# Mutating a nanobody against a DUF2500 family protein

Target, a DUF2500 family protein from Lachnospiraceae: MTICYIYVSFIISKIKKKEGKIMKLTMNANYLNRESKPGIKDPNKINYTVLFMQGTDTVTLYTTEQVFNNLEIVPPMTECKVSLDYNSQYRSLRLMDVQPIKK

Starting nanobody, numbered sequentially like the target: EVQLVESGGGLVQAGGSLRLSCAASGSNFKDSINRWYRQAPGKQRELVASIWISDVIMYVDSVKGRFTISRDNAENTLYLQMNSLKPEDTAVYYCWDFDPLYSGKDYWGQGTQVTVSS

Computed backbone of the complex, before any changes:
């Protein structure tokens, strides 16, 4: 057993601890609606959310102002490729991109 | 850096047609969302039409059936064919480019004036 293997494992562990882990995920889902609301704790902060449907299941995802604004023209029930960041440190999902799909 | 240059605007009578072009440098439209926006005097800028990365196309209701958005990804050129023009279409028209994959930034052209006289 070599010291190089142990050293590399130790370095990788420190990097993951400092940065957290972001996993890139995608799904196909139907766009339903979007909302913007002032934050309850900080009314000067705007929260942007988007509602998707997959079969009979729904999910509401927090997103950025840019992604929220990009959806202005998208009709309800449009099938989209949905790109997500999963932060394993906080166990949270964030909506990063929405692309309507050609059939 | 991405640069967008619109052309093809001008004065036209109601019922007429114009074709706008937007030439891009520093972008790869194959990986972009492209849009036309417009701004009439004293009004906020509004979305007109969108073409998505997958080439899905969407229009605002006020231009459906009259305007056609298209692009040539090999030439990085965006187009807007405007038919059956109305005085309410009078505005400065802006080309828009957004790269969700790499830069995450949007870019705007300088605009081209379209004036529709009755």
């Amino acid at each position: 057993m070599t010291i190089c293997y142990i050293y590399v494992s130790f370095i990788i562990s420190k990097i993951k601890k400092k940065e957290g882990k972001i996993m890139k995920l995608t799904m196909n889902a139907n766009y339903l609606n979007r909302e913007s609301k002032p934050g309850i704790k900080d009314p000067n902060k705007i929260n942007y959310t988007v509602l998707f449907m997959q079969g009979t299941d729904t999910v509401t995802l927090y997103t950025t102002e840019q992604v929220f604004n990009n959806l202005e023209i998208v009709p309800p029930m449009t099938e989209c490729k949905v790109s997500l960041d999963y932060n394993s440190q906080y166990r949270s999902l964030r909506l990063m991109d929405v692309q309507p799909i050609k059939k | 850096e991405v640069q967008l240059v619109e052309s093809g605007g001008g004065l036209v009578q109601a019922g007429g047609s114009l074709r706008l072009s937007c030439a891009a440098s520093g972008s790869n439209f194959k990986d972009s969302i492209n849009r036309w926006y417009r701004q009439a005097p004293g009004k906020q800028r509004e979305l007109v039409a969108s073409i998505w990365i997958s080439d899905v196309i969407m229009y605002v209701d006020s231009v459906k059936g009259r305007f056609t958005i298209s692009r040539d990804n090999a030439e990085n050129t965006l187009y807007l064919q405007m038919n059956s023009l109305k005085p309410e279409d009078t505005a400065v028209y802006y080309c828009w480019d957004f790269d969700p994959l790499y830069s995450g930034k949007d870019y705007w052209g300088q605009g081209t004036q379209v004036t529709v006289s009755s």

All structures and binding outcomes here are computed predictions, not measurements.

## Round 1: Asp55→Thr/Met58→Glu/Pro100→Val

In the nanobody's CDR2, Asp55 grazes target Lys102, and Met58 lies against target Ile73, Val74, Pro75 and Pro100. The nanobody's own Pro100, in CDR3, meets target Asp97. What do threonine, glutamate and valine do in their place?

Result: The variant is predicted to bind far worse than its parent, the starting design, and cannot be placed reliably on the target. Putting a charge against the nonpolar patch under Met58 is one plausible cause.

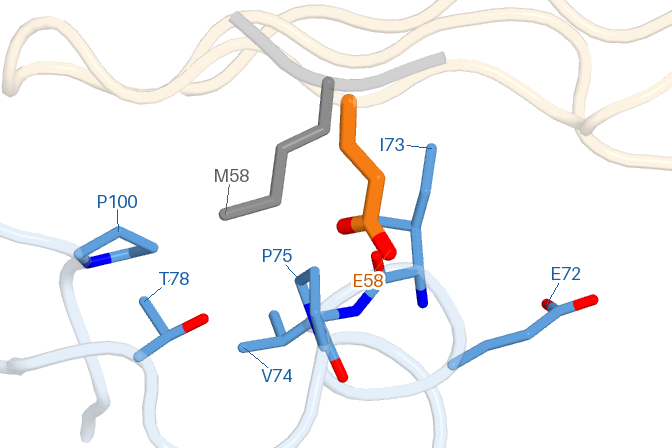
Met58→Glu, overlaid on the parent's pose near target Ile73, Val74, Pro75 and Pro100, with the old side chain gray, the new one orange and target residues blue. The close-ups each come from a single predicted structure, whose polar contacts are dashed; a bond that most other predictions lack is treated as absent in the text.

## Round 2: Ile33→Leu/Ile53→Leu/Asp55→Gln

Ile33 in CDR1 brushes target Asn70 and Gln99. Ile53 rests against that glutamine and hydrogen-bonds to it through the backbone, while Asp55 just reaches target Lys102. How do two leucines and a glutamine fare?

Result: Predicted binding is far worse, with no dependable pose. Leucine branches farther from the backbone than isoleucine and may fit differently beside Gln99, but no single mutation can be blamed.

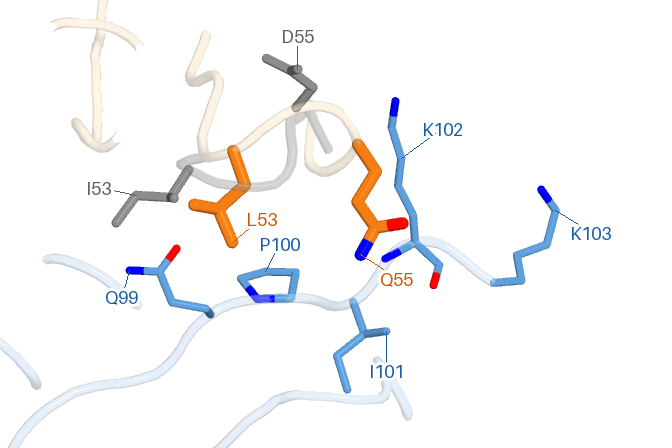
Ile53→Leu and Asp55→Gln, overlaid on the parent's pose beside target Gln99 to Lys103.

## Round 3: Arg35→Trp/Trp52→Asn/Met58→Leu

Arg35 in CDR1 hydrogen-bonds to the backbone of target Asn70. Trp52 covers target Asn70, Val74 and Pro100, and Met58 the adjoining nonpolar patch. What happens when they become tryptophan, asparagine and leucine?

Result: This variant is expected to bind far worse, and its position is uncertain. Asparagine offers little of Trp52's broad surface, and tryptophan probably cannot copy arginine's bond.

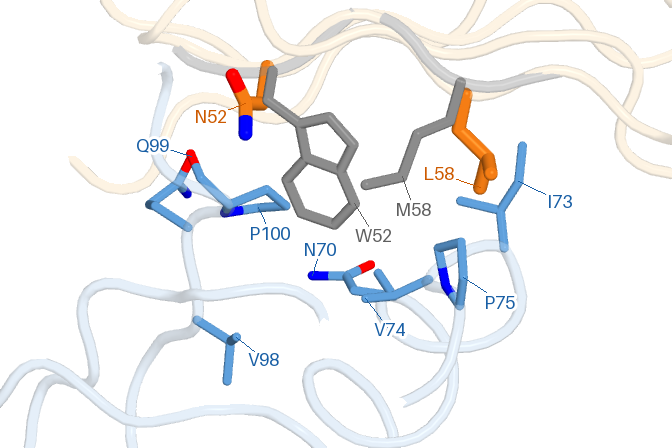
Met58→Leu and Trp52→Asn, overlaid on the parent's pose near target Asn70, Ile73, Val74 and Pro100.

## Round 4: Arg35→Gln/Asp55→Leu/Phe98→Leu

Arg35 bonds to target Asn70, Asp55 skims target Lys102, and Phe98 in CDR3 leans on target Gln66. What follows from glutamine at the first site and leucine at the others?

Result: Far worse binding is predicted, without a credible pose. The shorter glutamine and leucine may fall short of the target helix that Arg35 and Phe98 reach.

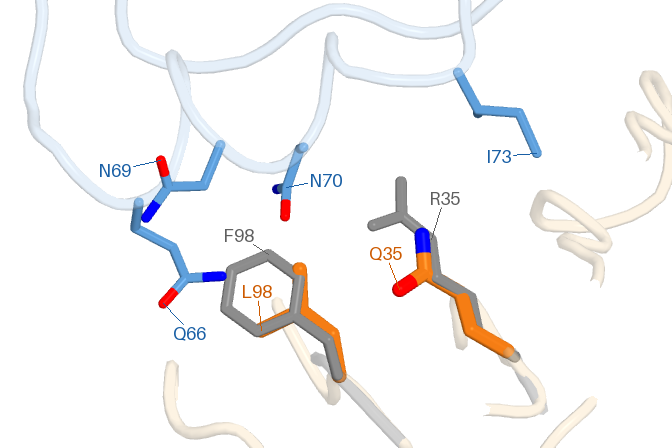
Arg35→Gln and Phe98→Leu, overlaid on the parent's pose near target Gln66, Asn69 and Asn70.

## Round 5: Ile33→Thr/Phe98→Tyr/Leu101→Tyr

Ile33 only brushes target Asn70 and Gln99, Phe98 leans on target Gln66, and Leu101 in CDR3 has no lasting contact. What does a hydroxyl-bearing residue at each site do?

Result: The variant is predicted to bind better and becomes the parent, carrying all three mutations forward. Thr33 hydrogen-bonds to target Gln99 and Tyr101 to target Ser83, while Tyr98 stays against Gln66, now joined by the nanobody's Asp106. Ser50 loses touch with target Ile73, and Trp52 with target Asn70. Pairing hydroxyls with polar target residues probably outweighs those losses.

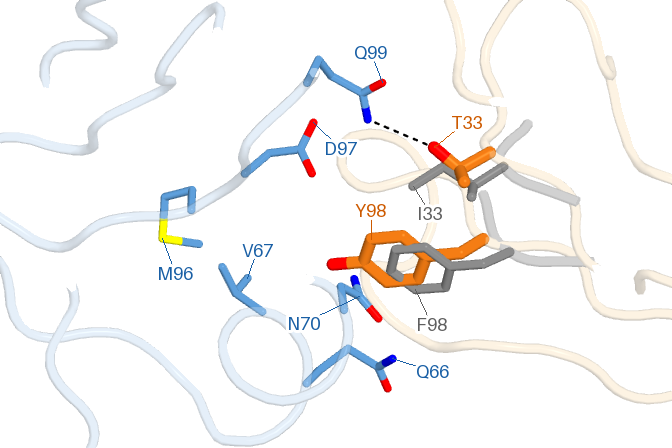
Phe98→Tyr and Ile33→Thr near target Gln66, Asn70 and Gln99.

## Round 6: Tyr98→Thr/Pro100→Tyr/Asp106→Gln

In CDR3, Tyr98 and Asp106 both contact target Gln66, and Pro100 meets target Asp97. How does the loop take threonine at 98, tyrosine at 100 and glutamine at 106?

Result: It is predicted to bind far worse. Gln106 holds its contact, but Thr98 hardly reaches Gln66, Tyr100 only grazes target Asp97 and Gln99, and Tyr101 loses its hydrogen bond. Proline restricts the backbone, so removing it may loosen the loop.

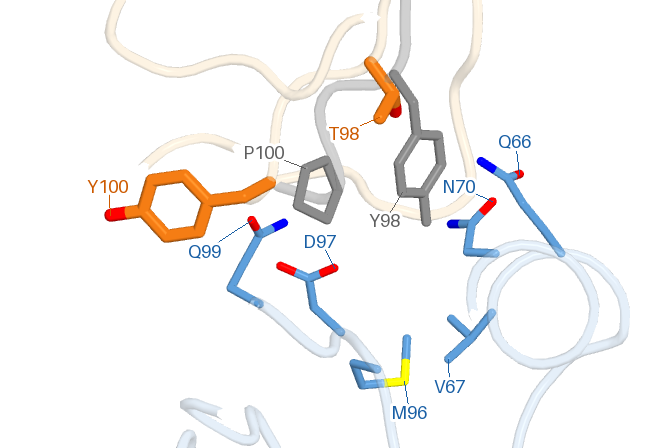
Tyr98→Thr and Pro100→Tyr near target Gln66, Asp97 and Gln99.

## Round 7: Thr33→Tyr/Ser54→Thr/Tyr98→Leu

Thr33 hydrogen-bonds to target Gln99, Ser54 in CDR2 bonds to the backbone of target Pro100, and Tyr98 lies against target Gln66. What changes with tyrosine, threonine and leucine, respectively?

Result: Modelled binding is far worse. Tyr33 nonetheless bonds to target Asn70 and Asp97, Thr54 keeps the backbone bond, and Leu98 still meets Gln66. Framework Leu47 loses target Glu72, but the contacts do not explain so large a drop.

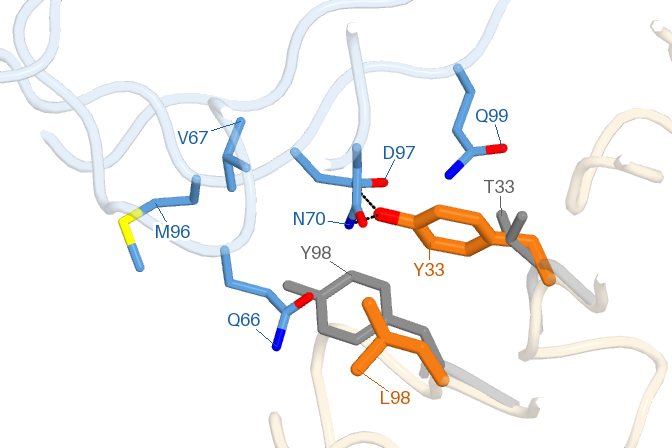
Tyr98→Leu and Thr33→Tyr near target Gln66, Asn70, Asp97 and Gln99.

## Round 8: Thr33→Ser/Tyr59→Phe/Pro100→Asn

Thr33 bonds to target Gln99, Tyr59 in CDR2 skims target Ile73, and the nanobody's Pro100 meets target Asp97. What comes of serine, phenylalanine and asparagine here?

Result: The prediction is for far worse binding. Asn100 gains a hydrogen bond to Asp97 and Phe59 remains peripheral, but Ser33 and Tyr101 lose their bonds. Threonine's methyl group may help aim its hydroxyl at Gln99.

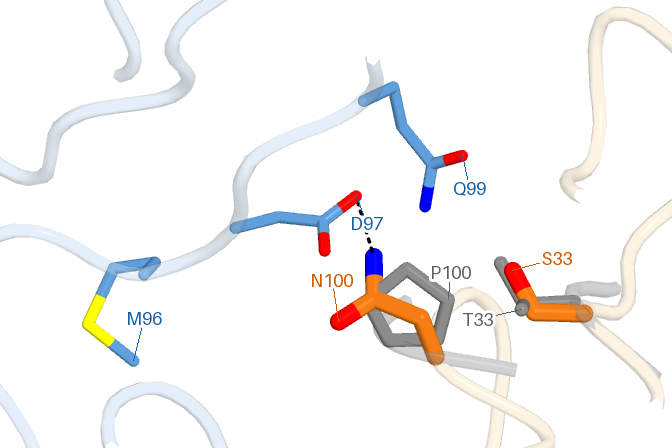
Pro100→Asn and Thr33→Ser near target Asp97 and Gln99.

## Round 9: Val56→Leu/Tyr59→Asn/Pro100→Asn

Val56 in CDR2 nestles against target Pro100, Ile101 and Lys102. Tyr59 skims target Ile73, and the nanobody's Pro100 meets target Asp97. What do a leucine and two asparagines bring?

Result: The variant is predicted to bind worse. Asn100 again bonds to Asp97, but Leu56 loses Ile101, and the hydrogen bonds from Ser54 and Tyr101 disappear. The longer leucine may nudge CDR2 out of place.

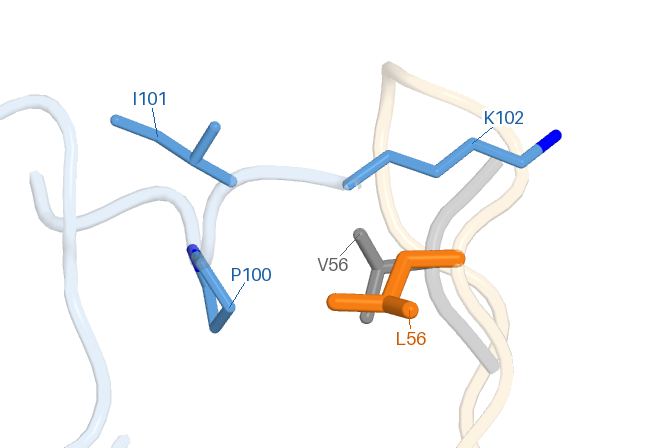
Val56→Leu beside target Pro100, Ile101 and Lys102.

## Round 10: Ile53→Asn/Val56→Trp/Trp96→Thr

Ile53 lies against target Gln99, Val56 against target Pro100 to Lys102, and Trp96 in CDR3 against target Asn70. How does the design respond to asparagine, tryptophan and threonine?

Result: Binding is expected to be far worse, and the pose is unreliable. Tryptophan may be too bulky for valine's space, while the other two mutations remove nonpolar surface.

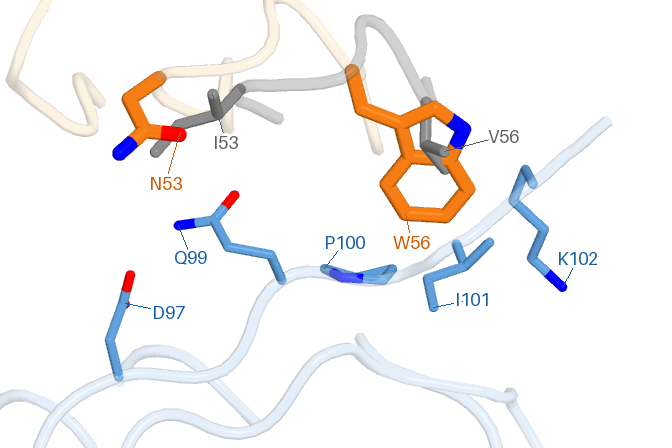
Val56→Trp and Ile53→Asn beside target Gln99 to Lys102.

## Round 11: Ser54→Glu/Val56→Leu/Tyr98→Leu

Ser54 bonds to the backbone of target Pro100, Val56 sits against the same stretch, and Tyr98 meets target Gln66. What is the effect of a glutamate and two leucines?

Result: This combination is predicted to bind far worse and finds no convincing pose. Glutamate cannot donate a hydrogen bond as serine does, and both leucine mutations have already appeared in weaker predicted binders.

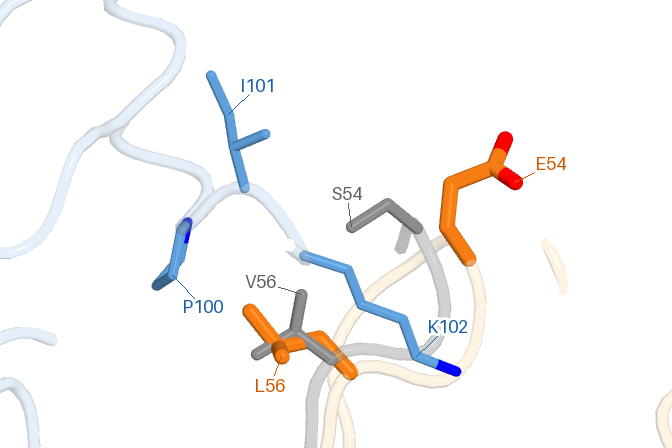
Val56→Leu and Ser54→Glu beside target Pro100, Ile101 and Lys102.

## Round 12: Ser54→Tyr/Tyr101→Gln/Asp106→His

Ser54 hydrogen-bonds to the backbone of target Pro100, Tyr101 bonds to target Ser83, and Asp106 touches target Gln66. Where do tyrosine, glutamine and histidine lead?

Result: Better binding is predicted, and the new parent keeps all three mutations. Tyr54 gives up serine's bond but spreads across target Lys81, Gln99 and Ile101. His106 hydrogen-bonds to Gln66, Trp52 regains target Asn70, and Gln101 makes no lasting contact. The ring's wider coverage and the histidine's bond probably repay what is lost, though their shares are unknown.

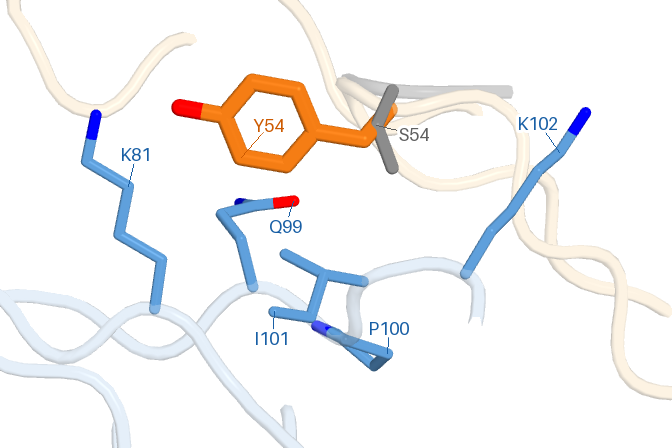
Ser54→Tyr near target Lys81, Gln99 and Ile101.

## Round 13: Tyr59→Thr/Pro100→Leu/Gly104→Val

Tyr59 skims target Ile73. In CDR3, Pro100 meets target Asp97 and Gly104 grazes target Gln66. How do threonine, leucine and valine perform?

Result: Predicted binding is far worse, with no trustworthy placement. Proline and glycine both have unusual backbone preferences, so replacing them may reshape CDR3.

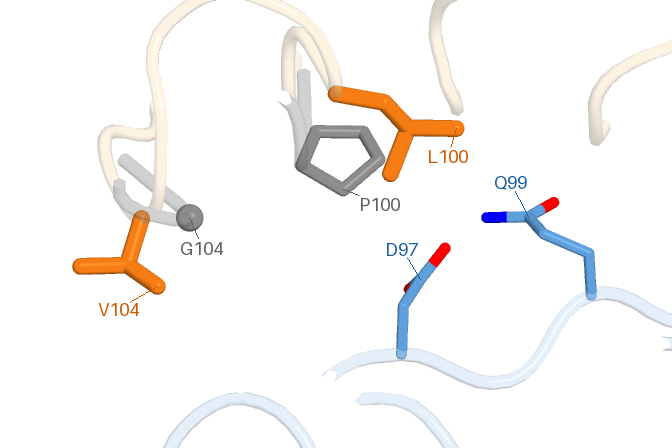
Pro100→Leu and Gly104→Val, overlaid on the parent's pose near target Asp97 and Gln99.

## Round 14: Tyr54→Leu/Tyr59→Phe/Gly104→His

Tyr54 covers target Lys81, Gln99 and Ile101, while Tyr59 and Gly104 lightly touch target Ile73 and Gln66, respectively. What happens with leucine, phenylalanine and histidine?

Result: The design is expected to bind worse. Leu54 loses Lys81 and only brushes target Gln99 to Ile101. Phe59 stays marginal, and His104 just reaches target Met96. This suggests that a flat ring covers the surface at 54 better than a branched chain.

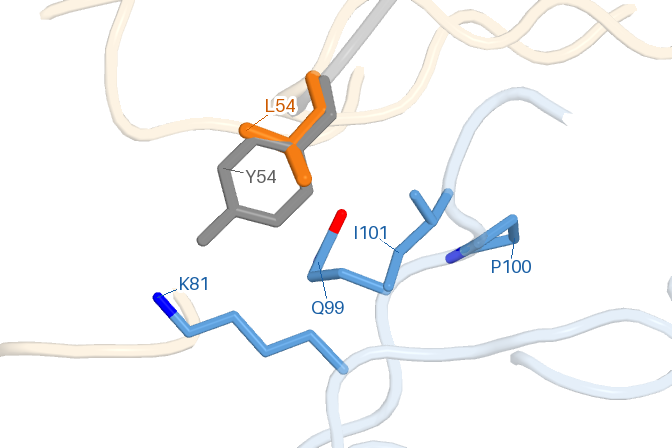
Tyr54→Leu near target Lys81, Gln99, Pro100 and Ile101.

## Round 15: Arg35→Tyr/Trp96→Gln/Tyr98→Arg

Arg35 bonds to the backbone of target Asn70, Trp96 now only grazes target Gln66 and Asn70, and Tyr98 leans on Gln66. What do tyrosine, glutamine and arginine make of these sites?

Result: Far worse binding is predicted. Tyr35 bonds to Asn70, and Arg98 forms a salt bridge with target Asp97 and a hydrogen bond to the backbone of target Met96. However, Arg98 leaves Gln66, Gln96 has no lasting contact, and the nanobody's Pro100 loses Asp97. The new polar links may come at the cost of CDR3's fit.

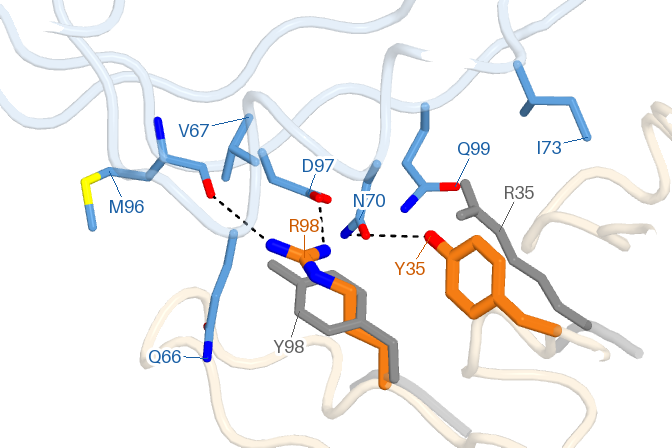
Tyr98→Arg and Arg35→Tyr near target Gln66, Asn70, Met96 and Asp97.

## Round 16: Ile53→Val/Val56→Ala/Tyr98→Asn

Ile53 contacts target Gln99, Val56 target Pro100 to Lys102, and Tyr98 target Gln66. What does a smaller side chain at each site do?

Result: The variant is predicted to bind far worse. Val53 preserves its contacts, but Ala56 retains only target Pro100, and Asn98 scarcely meets Gln66. The nanobody's Trp52, Tyr54 and Pro100 also shed contacts, suggesting that the lost bulk loosens the wider interface.

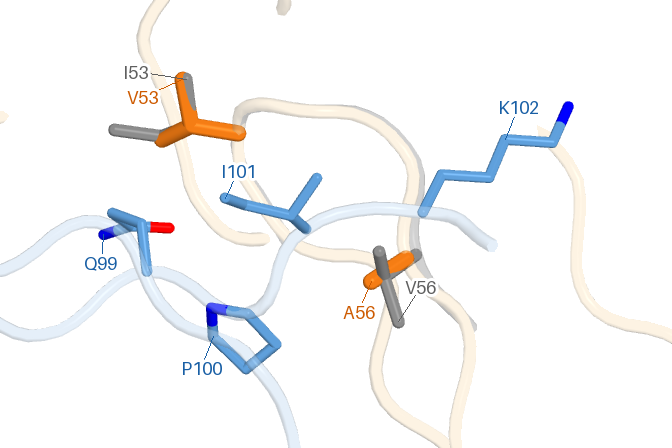
Val56→Ala and Ile53→Val beside target Gln99 to Lys102.

## Round 17: Trp52→Asn/Tyr59→Phe/Tyr98→Phe

Trp52 spans target Asn70, Val74, Gln99 and Pro100, Tyr59 skims target Ile73, and Tyr98 meets target Gln66. What results from an asparagine and two phenylalanines?

Result: Computed binding is far worse, and no reliable pose emerges. Trp52→Asn is the likeliest cause, since it removes a central ring and each phenylalanine has appeared in designs that could be placed.

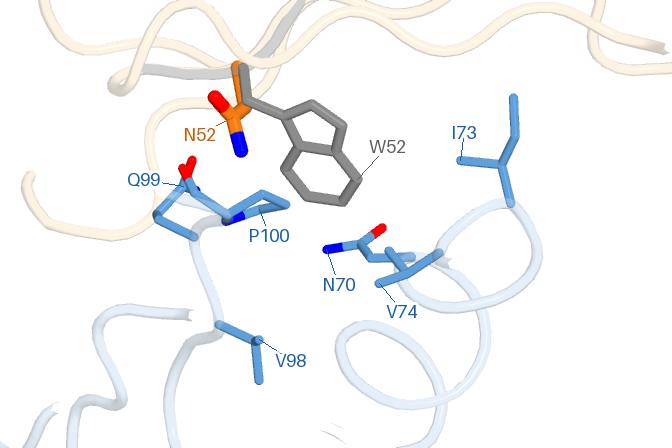
Trp52→Asn, overlaid on the parent's pose near target Asn70, Val74, Gln99 and Pro100.

## The final design

The best design comes from round 12 and differs from the start by Ile33→Thr/Ser54→Tyr/Phe98→Tyr/Leu101→Gln/Asp106→His. It is predicted to bind far better than the starting nanobody, with a confidently modelled interface.

Final sequence: EVQLVESGGGLVQAGGSLRLSCAASGSNFKDSTNRWYRQAPGKQRELVASIWIYDVIMYVDSVKGRFTISRDNAENTLYLQMNSLKPEDTAVYYCWDYDPQYSGKHYWGQGTQVTVSS

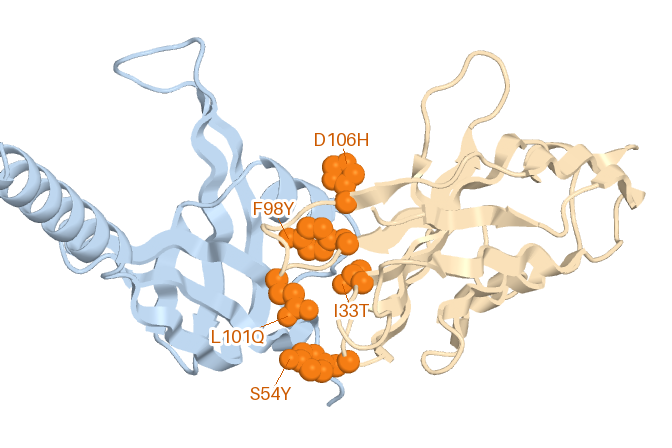
The whole final complex, with the target pale blue, the nanobody pale orange and the side chains that differ from the start as orange spheres.

## What does this target want from a binder?

Mutations always came in groups, so preferences at single positions are inferences.

The predictions favor a largely nonpolar CDR2 over target Ile73 to Pro75 and Gln99 to Lys102: broad Trp52, flexible Met58, and branched Ile53 and Val56, with Ile53's backbone bonded to target Gln99. An aromatic Tyr54 extends this cover to target Lys81.

Around that core they favor well-placed hydrogen bonds, from Thr33 to target Gln99, Arg35 to the backbone of target Asn70, and His106 to target Gln66. In CDR3 they prefer a ring at 98 against Gln66 and proline at 100 against target Asp97, while position 101 need not touch the target.

They disfavor shrinking Trp52, resizing Val56, and replacing Arg35, Met58 or the CDR3 proline. An added hydrogen bond or salt bridge does not ensure better predicted binding, especially when neighboring contacts are lost.